# Side-chain variants of a minibinder against ribonuclease H

The target was ribonuclease H from Alphaproteobacteria: MTTKVELFTSGACPQNPGPGGWAHLLRKPGKERLRGGKAKHTTNNQMELVAVIKGLELLKSPRIVHIITDSRYIIDGMTCWIAKWKAQNWSLNKSGSKQVKNAELWQKLDALCKIHQITWEWVKGQSGHPDNERVDQEANRYAKAANA

The starting design was a 65-residue minibinder: MSEEEDERQYRATRALLNKVWDEVGAEALVMNPEVFEKVLEEGKRMGLDLDIVREAHEAFRQAYF

Predicted structure:
């Protein structure tokens, strides 16, 4: 019986760019853990990516993972854009002089997603999704700590 | 209820942006306001929520800036 895992993620960077924080809630049957971290100089989208990456890195073997986020950036990137980014060698233009931002983080996330069976769920932020609100609050707590 | 309709709107909006990406390239879609105006006009013709179209386009732009 393959164990399903839920992974709620959030990133925060109120003075974007600037001090930021990331958090995730990793839930298995009967067990969950809220974790996070801070970064002194980052962006909101970098923290969104790091939150997912850090959560997936905790999994020691392939799992069925349902990932929940309020980030359109994460959802659209992973479900819509990444195939073309890879086909175009992560470039905005034909010369390659302009690259997709955070390409290294996207490549890391893509590799982790190939290890597991991933499903994605978008939720509207601040709309009564308790677990999303928990990770959002934790990410903002780390962002404030990064500014201290 | 509204989440299911939002999902349909986002899926159709992403398909529209991908089609324009194929036709004119990512740089024009990101940088050219005339291309974006055509995206909005096609979105309107398709019955899409233009606020969702604007939001999705901005998320796409943020992948490059």
């Amino acid at each position: 019986m393959t164990t399903k895992v839920e992974l709620f993620t959030s990133g925060a960077c109120p003075q974007n760019p600037g001090p930021g924080g990331w958090a995730h809630l990793l839930r298995k049957p009967g067990k969950e853990r809220l974790r996070g971290g801070k970064a002194k100089h980052t962006t909101n989208n970098q923290m969104e990516l790091v939150a997912v990456i850090k959560g997936l890195e905790l999994l020691k073997s392939p799992r069925i993972v349902h990932i929940i986020t309020d980030s359109r950036y994460i959802i659209d990137g992973m479900t819509c854009w990444i195939a073309k980014w890879k086909a175009q060698n992560w470039s905005l233009n034909k010369s390659g002089s302009k690259q997709v931002k955070n390409a290294e983080l996207w490549q890391k996330l893509d590799a982790l997603c190939k290890i597991h069976q991933i499903t994605w769920e978008w939720v509207k932020g601040q709309s009564g999704h308790p677990d999303n609100e928990r990770v959002d609050q934790e990410a903002n707590r780390y962002a404030k700590a990064a500014n201290a | 209820m509204s989440e299911e309709e939002d999902e349909r709107q986002y899926r159709a909006t992403r398909a529209l942006l991908n089609k324009v990406w194929d036709e004119v390239g990512a740089e024009a879609l990101v940088m050219n306001p005339e291309v974006f105006e055509k995206v909005l006009e096609e979105g309107k013709r398709m019955g899409l929520d233009l606020d969702i179209v604007r939001e999705a386009h901005e998320a796409f732009r943020q992948a490059y800036f």

The site centered on a helical stretch of the target that presented the charged residues R72, D76 and K84 alongside Y73, C80, W81 and W85. It was flanked by a target loop carrying L92, V100 and K101, and by a strand and loop carrying W122 and H129.

In helix 1 of the starting binder, Y10 lay against target R72, R14 and D22 formed salt bridges with target D76 and K84, respectively, and W21 rested on target W81, K84 and W85. Helix 4 brought F60 to target W81, and A63 and Y64 to target W85 and the adjoining loop.

All structures and binding outcomes described here were computed predictions, and none was measured experimentally. Each variant was made from, and compared with, the best design up to that point, called the incumbent.

## Helices 1 and 2 near target K84 and L92

A26I was computed to be unfavorable and was not kept. The alanine in binder helix 2 had only grazed target L92, and with isoleucine the binder could not be placed reliably. A bulky, branched side chain may have lacked room there, although no dependable contacts were available to confirm this.

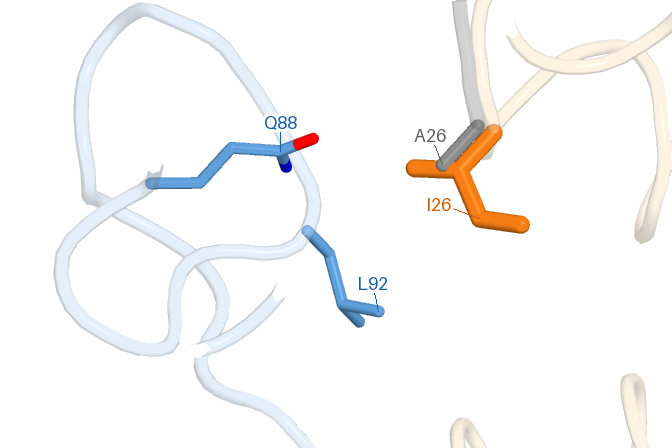
Binder mutation A26I near target Q88 and L92, with the old side chain in gray, the new one in orange and target residues in blue. The close-ups each come from a single predicted structure, whose polar contacts are dashed; only those that persist from model to model count as bonds in the text.

N18I made no appreciable difference to the prediction. Binder N18 had formed a backbone hydrogen bond with target K84, whereas isoleucine leaned on target W81. Binder L17 also reached that tryptophan, and binder W21 gained a hydrogen bond to target Q88. The new contacts may simply have offset the lost one.

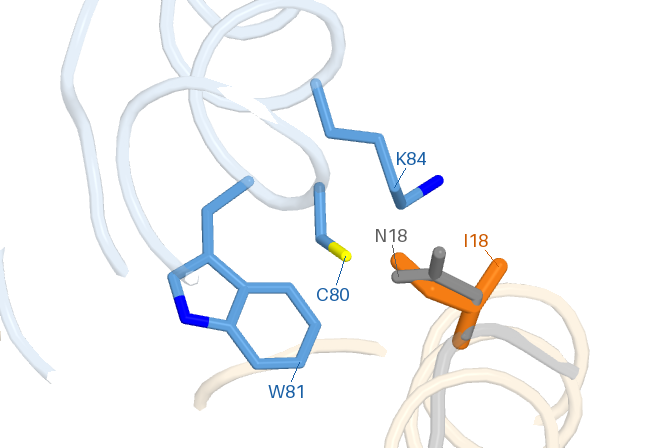
Binder mutation N18I with target C80, W81 and K84.

N18K was likewise computed to be neutral, leaving the starting design as the incumbent. Lysine lay along target W81 and K84, and binder L17 and W21 made the same gains as before. Since a nonpolar and a charged side chain both matched asparagine, position 18 appeared permissive.

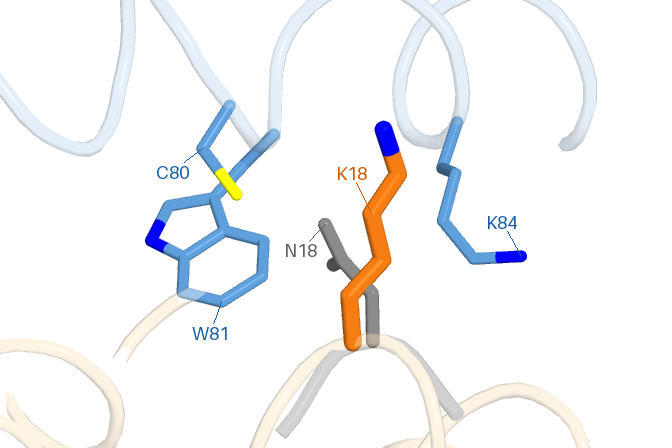
Binder mutation N18K with target C80, W81 and K84.

## The flanks of the site and the surface around target D76

The double mutation D6Y/F60W was computed to be favorable and became the incumbent. Binder D6 had made no consistent contact, while tyrosine reached target W122. In helix 4, W60 kept the phenylalanine's contact with target W81, added C80 and hydrogen bonded to D76, as an indole can and a phenyl ring cannot. Binder Y10, W21 and Y64 also gained contacts. Both mutations offered plausible benefits, but their contributions could not be separated.

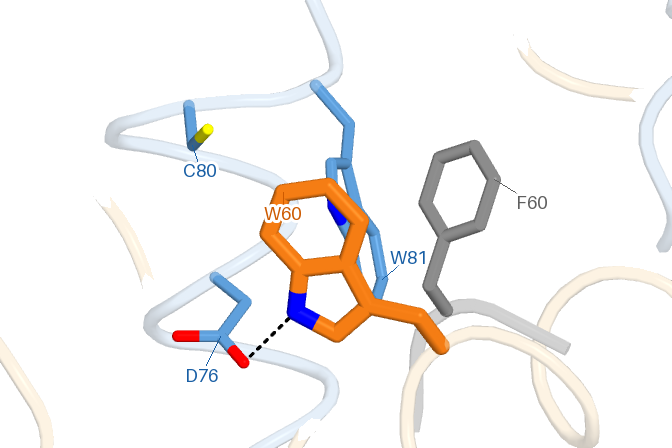
Binder mutation F60W with target D76, C80 and W81.

For Y6F/D22N, the computed effect was unfavorable. Binder F6 still met target W122 and also touched R72, so aromatic packing survived removal of the hydroxyl. At binder position 22, the salt bridge to target K84 became a hydrogen bond from a neutral amide. Loss of the charge pair was a reasonable explanation, though neither mutation was tested alone. Y6 and D22 were retained.

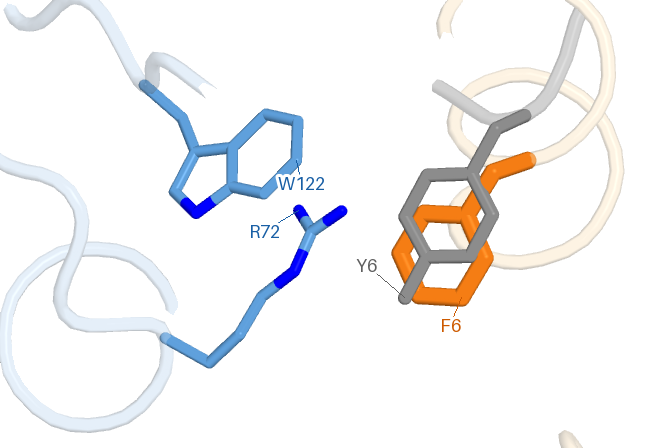
Binder mutation Y6F with target R72 and W122.

A26D also came out as unfavorable in the computation. Aspartate brushed target Q88, L92 and N93 without finding a firm partner. Binder R14 gained a hydrogen bond to target T79, but binder N18 and W60 left target C80, and W21 lost its hydrogen bond to target Q88. Together with A26I, this suggested that position 26 suited a small side chain better than a larger one of either polarity.

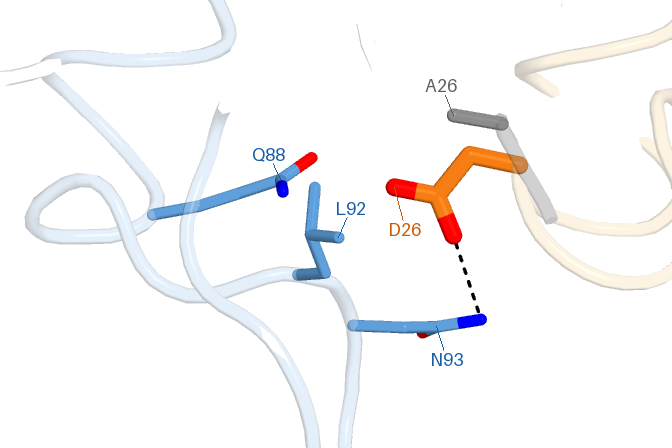
Binder mutation A26D with target Q88, L92 and N93.

The charge reversal E7R was computed to be neutral and was not carried forward. Glutamate had formed a salt bridge with target R72, whereas arginine lay against target W122 and hydrogen bonded to its backbone. Binder R14 was no longer near the like charge of target R72 and bonded to target T79, while binder N18 and W21 each lost an interaction. The two arrangements seemed to be of similar worth.

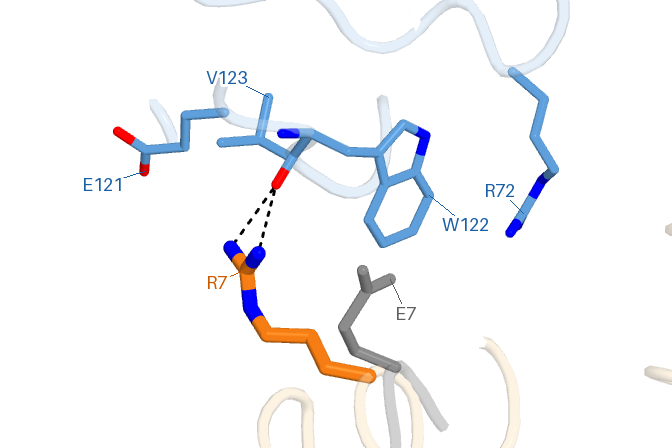
Binder mutation E7R with target R72, E121, W122 and V123.

A59V was computed to be strongly favorable, and this variant took over as the incumbent. The alanine in helix 4 had scarcely reached target W81, but valine packed against target R72, Y73 and W81. Its two additional methyl groups probably filled loosely packed space among the aromatic rings and the arginine side chain. The gain came despite lost packing between binder N18 and target C80, and between binder Y64 and target W85.

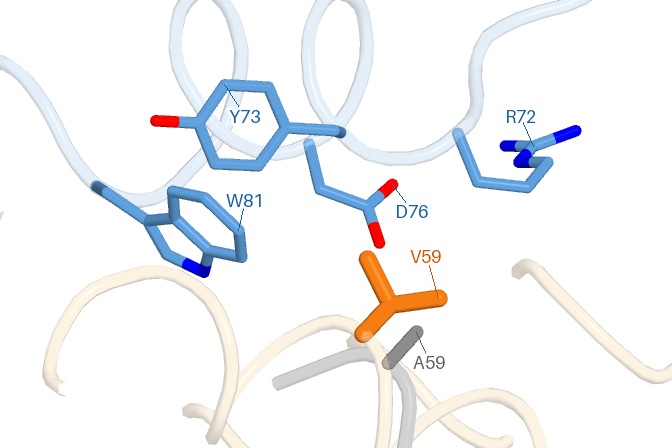
Binder mutation A59V with target R72, Y73, D76 and W81.

## The aromatic residues of helices 1 and 4

Y6V/Y64V was computed to be unfavorable and was set aside. Binder V6 still touched target W122. Binder Y64 had hydrogen bonded to target W85 and covered L92 and V100, of which valine kept only L92. Binder Y10 also lost its hold on target D76, and N18 its backbone hydrogen bond with target K84. Valine was probably too short to replace tyrosine at one or both positions.

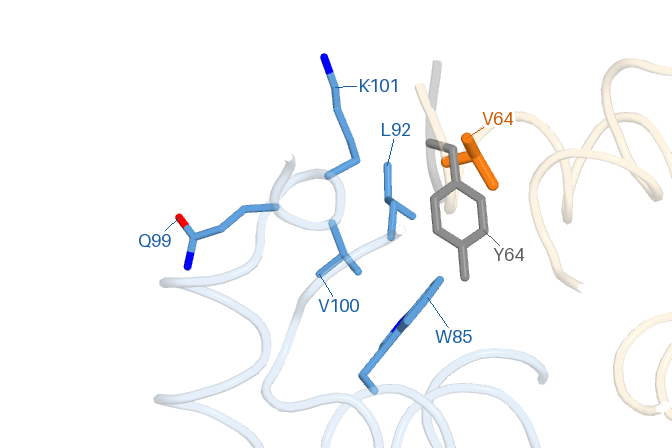
Binder mutation Y64V with target W85, L92, Q99, V100 and K101.

N18S/W60A gave a favorable computed result, and both mutations entered the incumbent. Serine kept a hydrogen bond to target K84, though not the backbone one. Alanine gave up the tryptophan's contacts with target D76 and C80 but still touched W81. Nearby packing shifted: binder L17 met target W81 as V59 and A63 left it, and V59 gained target D76. Smaller side chains may have let the helices settle differently, but the contacts did not clearly explain the gain or assign it to either mutation.

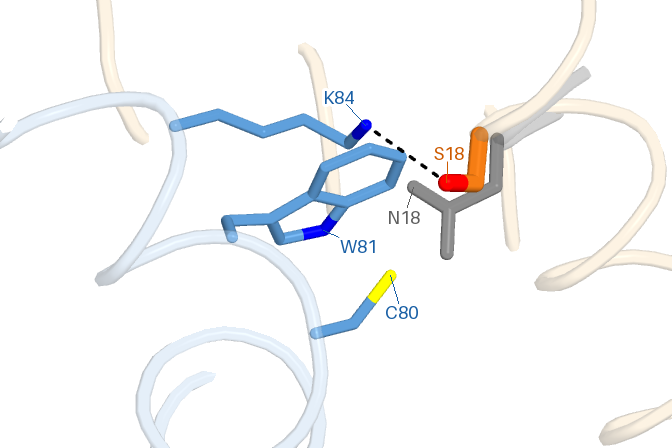
Binder mutation N18S with target C80, W81 and K84.

The computed effect of W21L was strongly unfavorable. Tryptophan had spanned target W81, K84 and W85 while hydrogen bonding to Q88. Leucine reached only target W81 and K84, and binder V30 lost contact with target L92. Hydrophobic character alone thus seemed insufficient at a position that made use of the indole's breadth and its hydrogen bond donor.

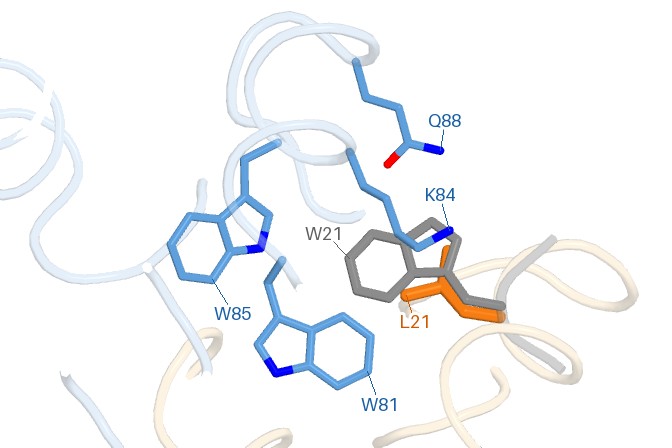
Binder mutation W21L with target W81, K84, W85 and Q88.

Y10K, too, was computed to be highly unfavorable. Tyrosine had lain across target R72 and D76 and hydrogen bonded to the aspartate, while the lysine variant yielded no trustworthy binding geometry. Although lysine could in principle pair with target D76, it removed a flat packing surface and brought positive charge toward target R72, either of which could have been costly.

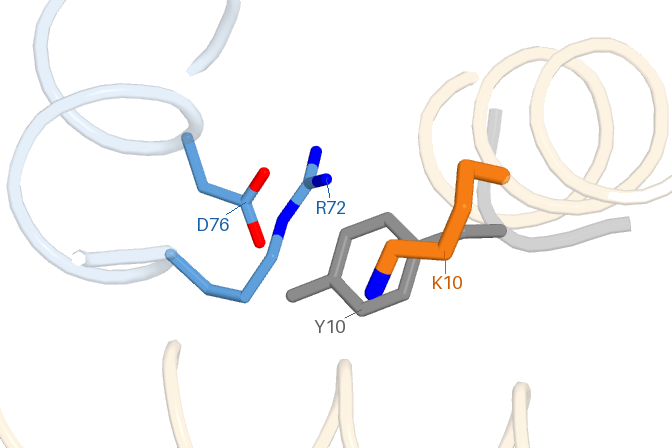
Binder mutation Y10K with target R72 and D76.

The combination Y10K/W21Y was computed to be unfavorable by a wide margin as well, so the incumbent kept Y10 and W21. Here binder K10 lay against target R72, with the like charges close and no contact to D76, supporting the previous interpretation. Binder Y21 preserved the interactions with target W81, K84 and Q88 but missed W85. Binder L29 gained target W81, and Q62 lost target Y73. Because Y10K was so damaging alone, the effect of W21Y remained uncertain.

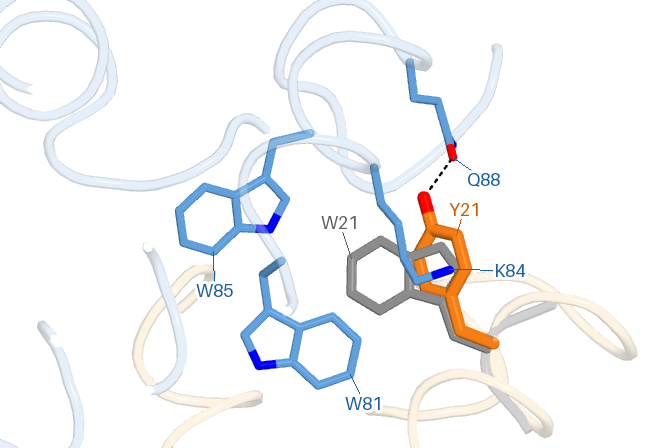
Binder mutation W21Y with target W81, K84, W85 and Q88.

Y6T/Y64K produced a large unfavorable change in the prediction. Threonine stayed on target W122, but lysine retained only L92 of the tyrosine's target partners, losing W85 and V100. Binder Y10 again parted from target D76, and a new salt bridge from binder E27 to target K98 did not compensate. As with Y6V/Y64V, at least one of the two tyrosines appeared important, perhaps partly for keeping Y10 in position.

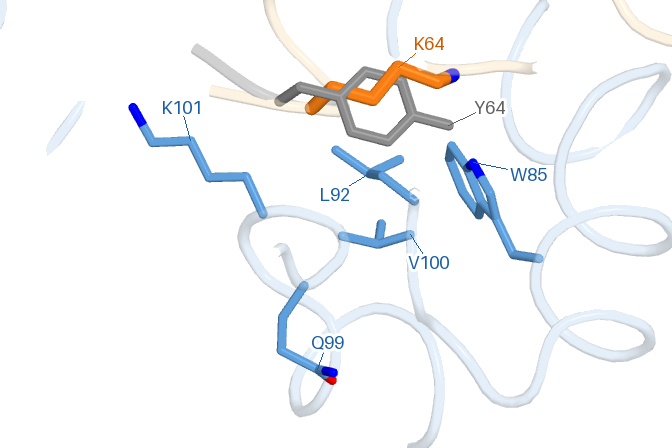
Binder mutation Y64K with target W85, L92, Q99, V100 and K101.

## Helix 4 and position 14 against the target's helical face

E55Q was computed to have essentially no effect and was not adopted. Glutamate and glutamine both made only glancing contact with target R72, so the charge probably mattered little. Binder V30 lost its contact with target L92 at no evident cost.

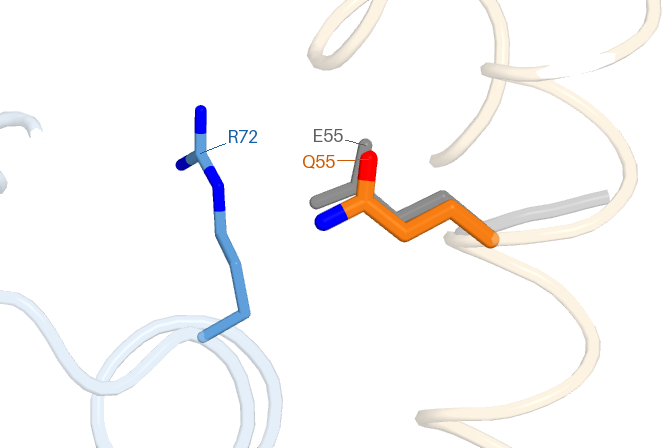
Binder mutation E55Q with target R72.

With A63S the computed outcome was again neutral, and alanine stayed. Serine kept the main-chain hydrogen bond to target K101, which needs no particular side chain, but no longer rested on target W85. Binder E3 lost a hydrogen bond to the backbone of target K124, and binder E27 and V30 left target L92. These contacts apparently contributed little.

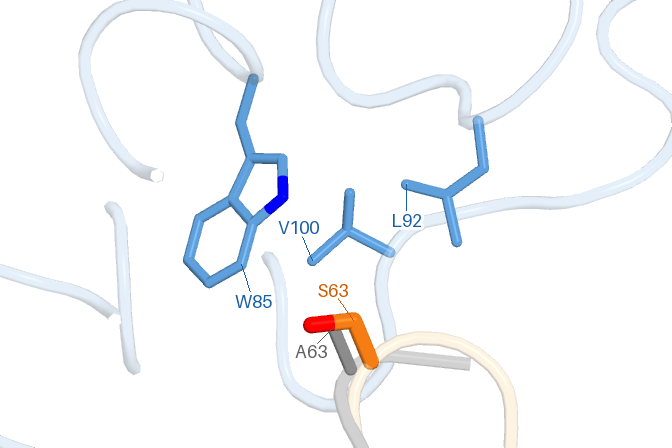
Binder mutation A63S with target W85, L92 and V100.

R14N/V59R was computed to be about level with the incumbent and did not replace it. Binder R14 had formed a salt bridge with target D76 while sitting near the like charge of target R72. Asparagine avoided that proximity, hydrogen bonded to target D76 and still touched C80. Binder R59 packed against target R72 but not D76, and contacts elsewhere were both gained and lost. Relief of repulsion at position 14 may have offset a cost at 59, or both mutations may have been tolerated.

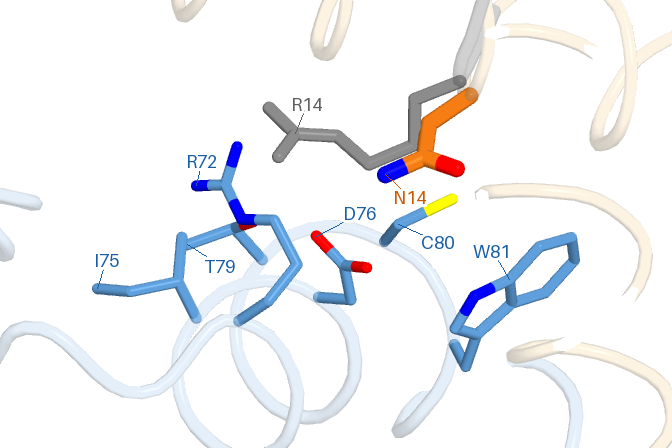
Binder mutation R14N with target R72, I75, D76, T79, C80 and W81.

R14L/A63F was computed to be favorable and became the incumbent. Leucine kept the packing on target D76 and C80, giving up both the salt bridge and the charge near R72. Phenylalanine retained the main-chain bond to target K101 and extended from W85 to target Y73, G77, W81 and W106, a largely aromatic pocket well suited to a phenyl ring. Binder Y64 gained target K98 but lost its hydrogen bond to W85, and binder E27 and V30 left target L92. Pocket filling and reduced repulsion could both have helped, but neither was isolated.

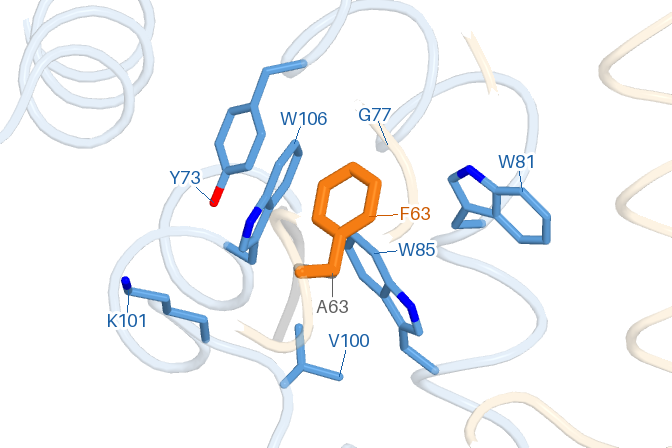
Binder mutation A63F with target Y73, G77, W81, W85, V100, K101 and W106.

## The interface as a whole

The best design overall carried D6Y/R14L/N18S/A59V/F60A/A63F. It was computed to be far more favorable than the start, and its interface was predicted with confidence.

Its sequence was: MSEEEYERQYRATLALLSKVWDEVGAEALVMNPEVFEKVLEEGKRMGLDLDIVREAHEVARQFYF

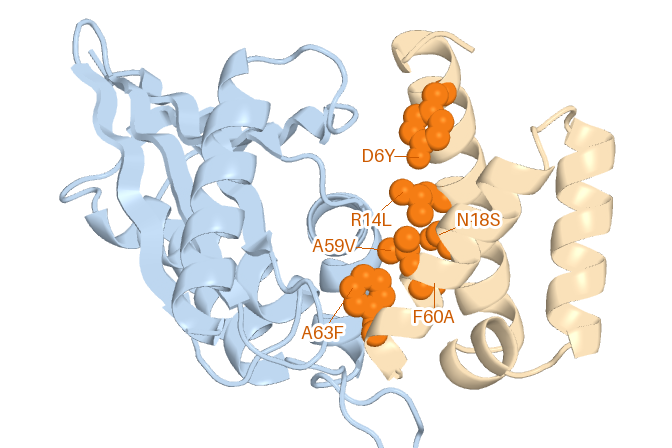
The whole final complex, with the target in pale blue, the binder in pale orange and side chains that differ from the start as orange spheres.

Against this target, the predictions favored two aromatic anchors on binder helix 1: tyrosine at 10, across target R72 and D76, and tryptophan at 21, spanning target W81, K84, W85 and Q88. On helix 4 they strongly preferred valine to alanine at 59. With support only from paired mutations, they also favored phenylalanine at 63 in the target's aromatic pocket, uncharged leucine at 14, small residues at 18 and 60, tyrosines at 6 and 64, and aspartate at 22 opposite target K84. Binder positions 7, 18 and 55 tolerated changes of charge.

The predictions disfavored lysine at binder position 10 beside target R72, a smaller aliphatic residue at 21, the larger side chains tried in place of A26, and removal of the rings at 6 and 64 together. Overall, they favored well-fitted aromatic and nonpolar packing on the target's tryptophan-rich face, with bulk added only where there appeared to be room for it.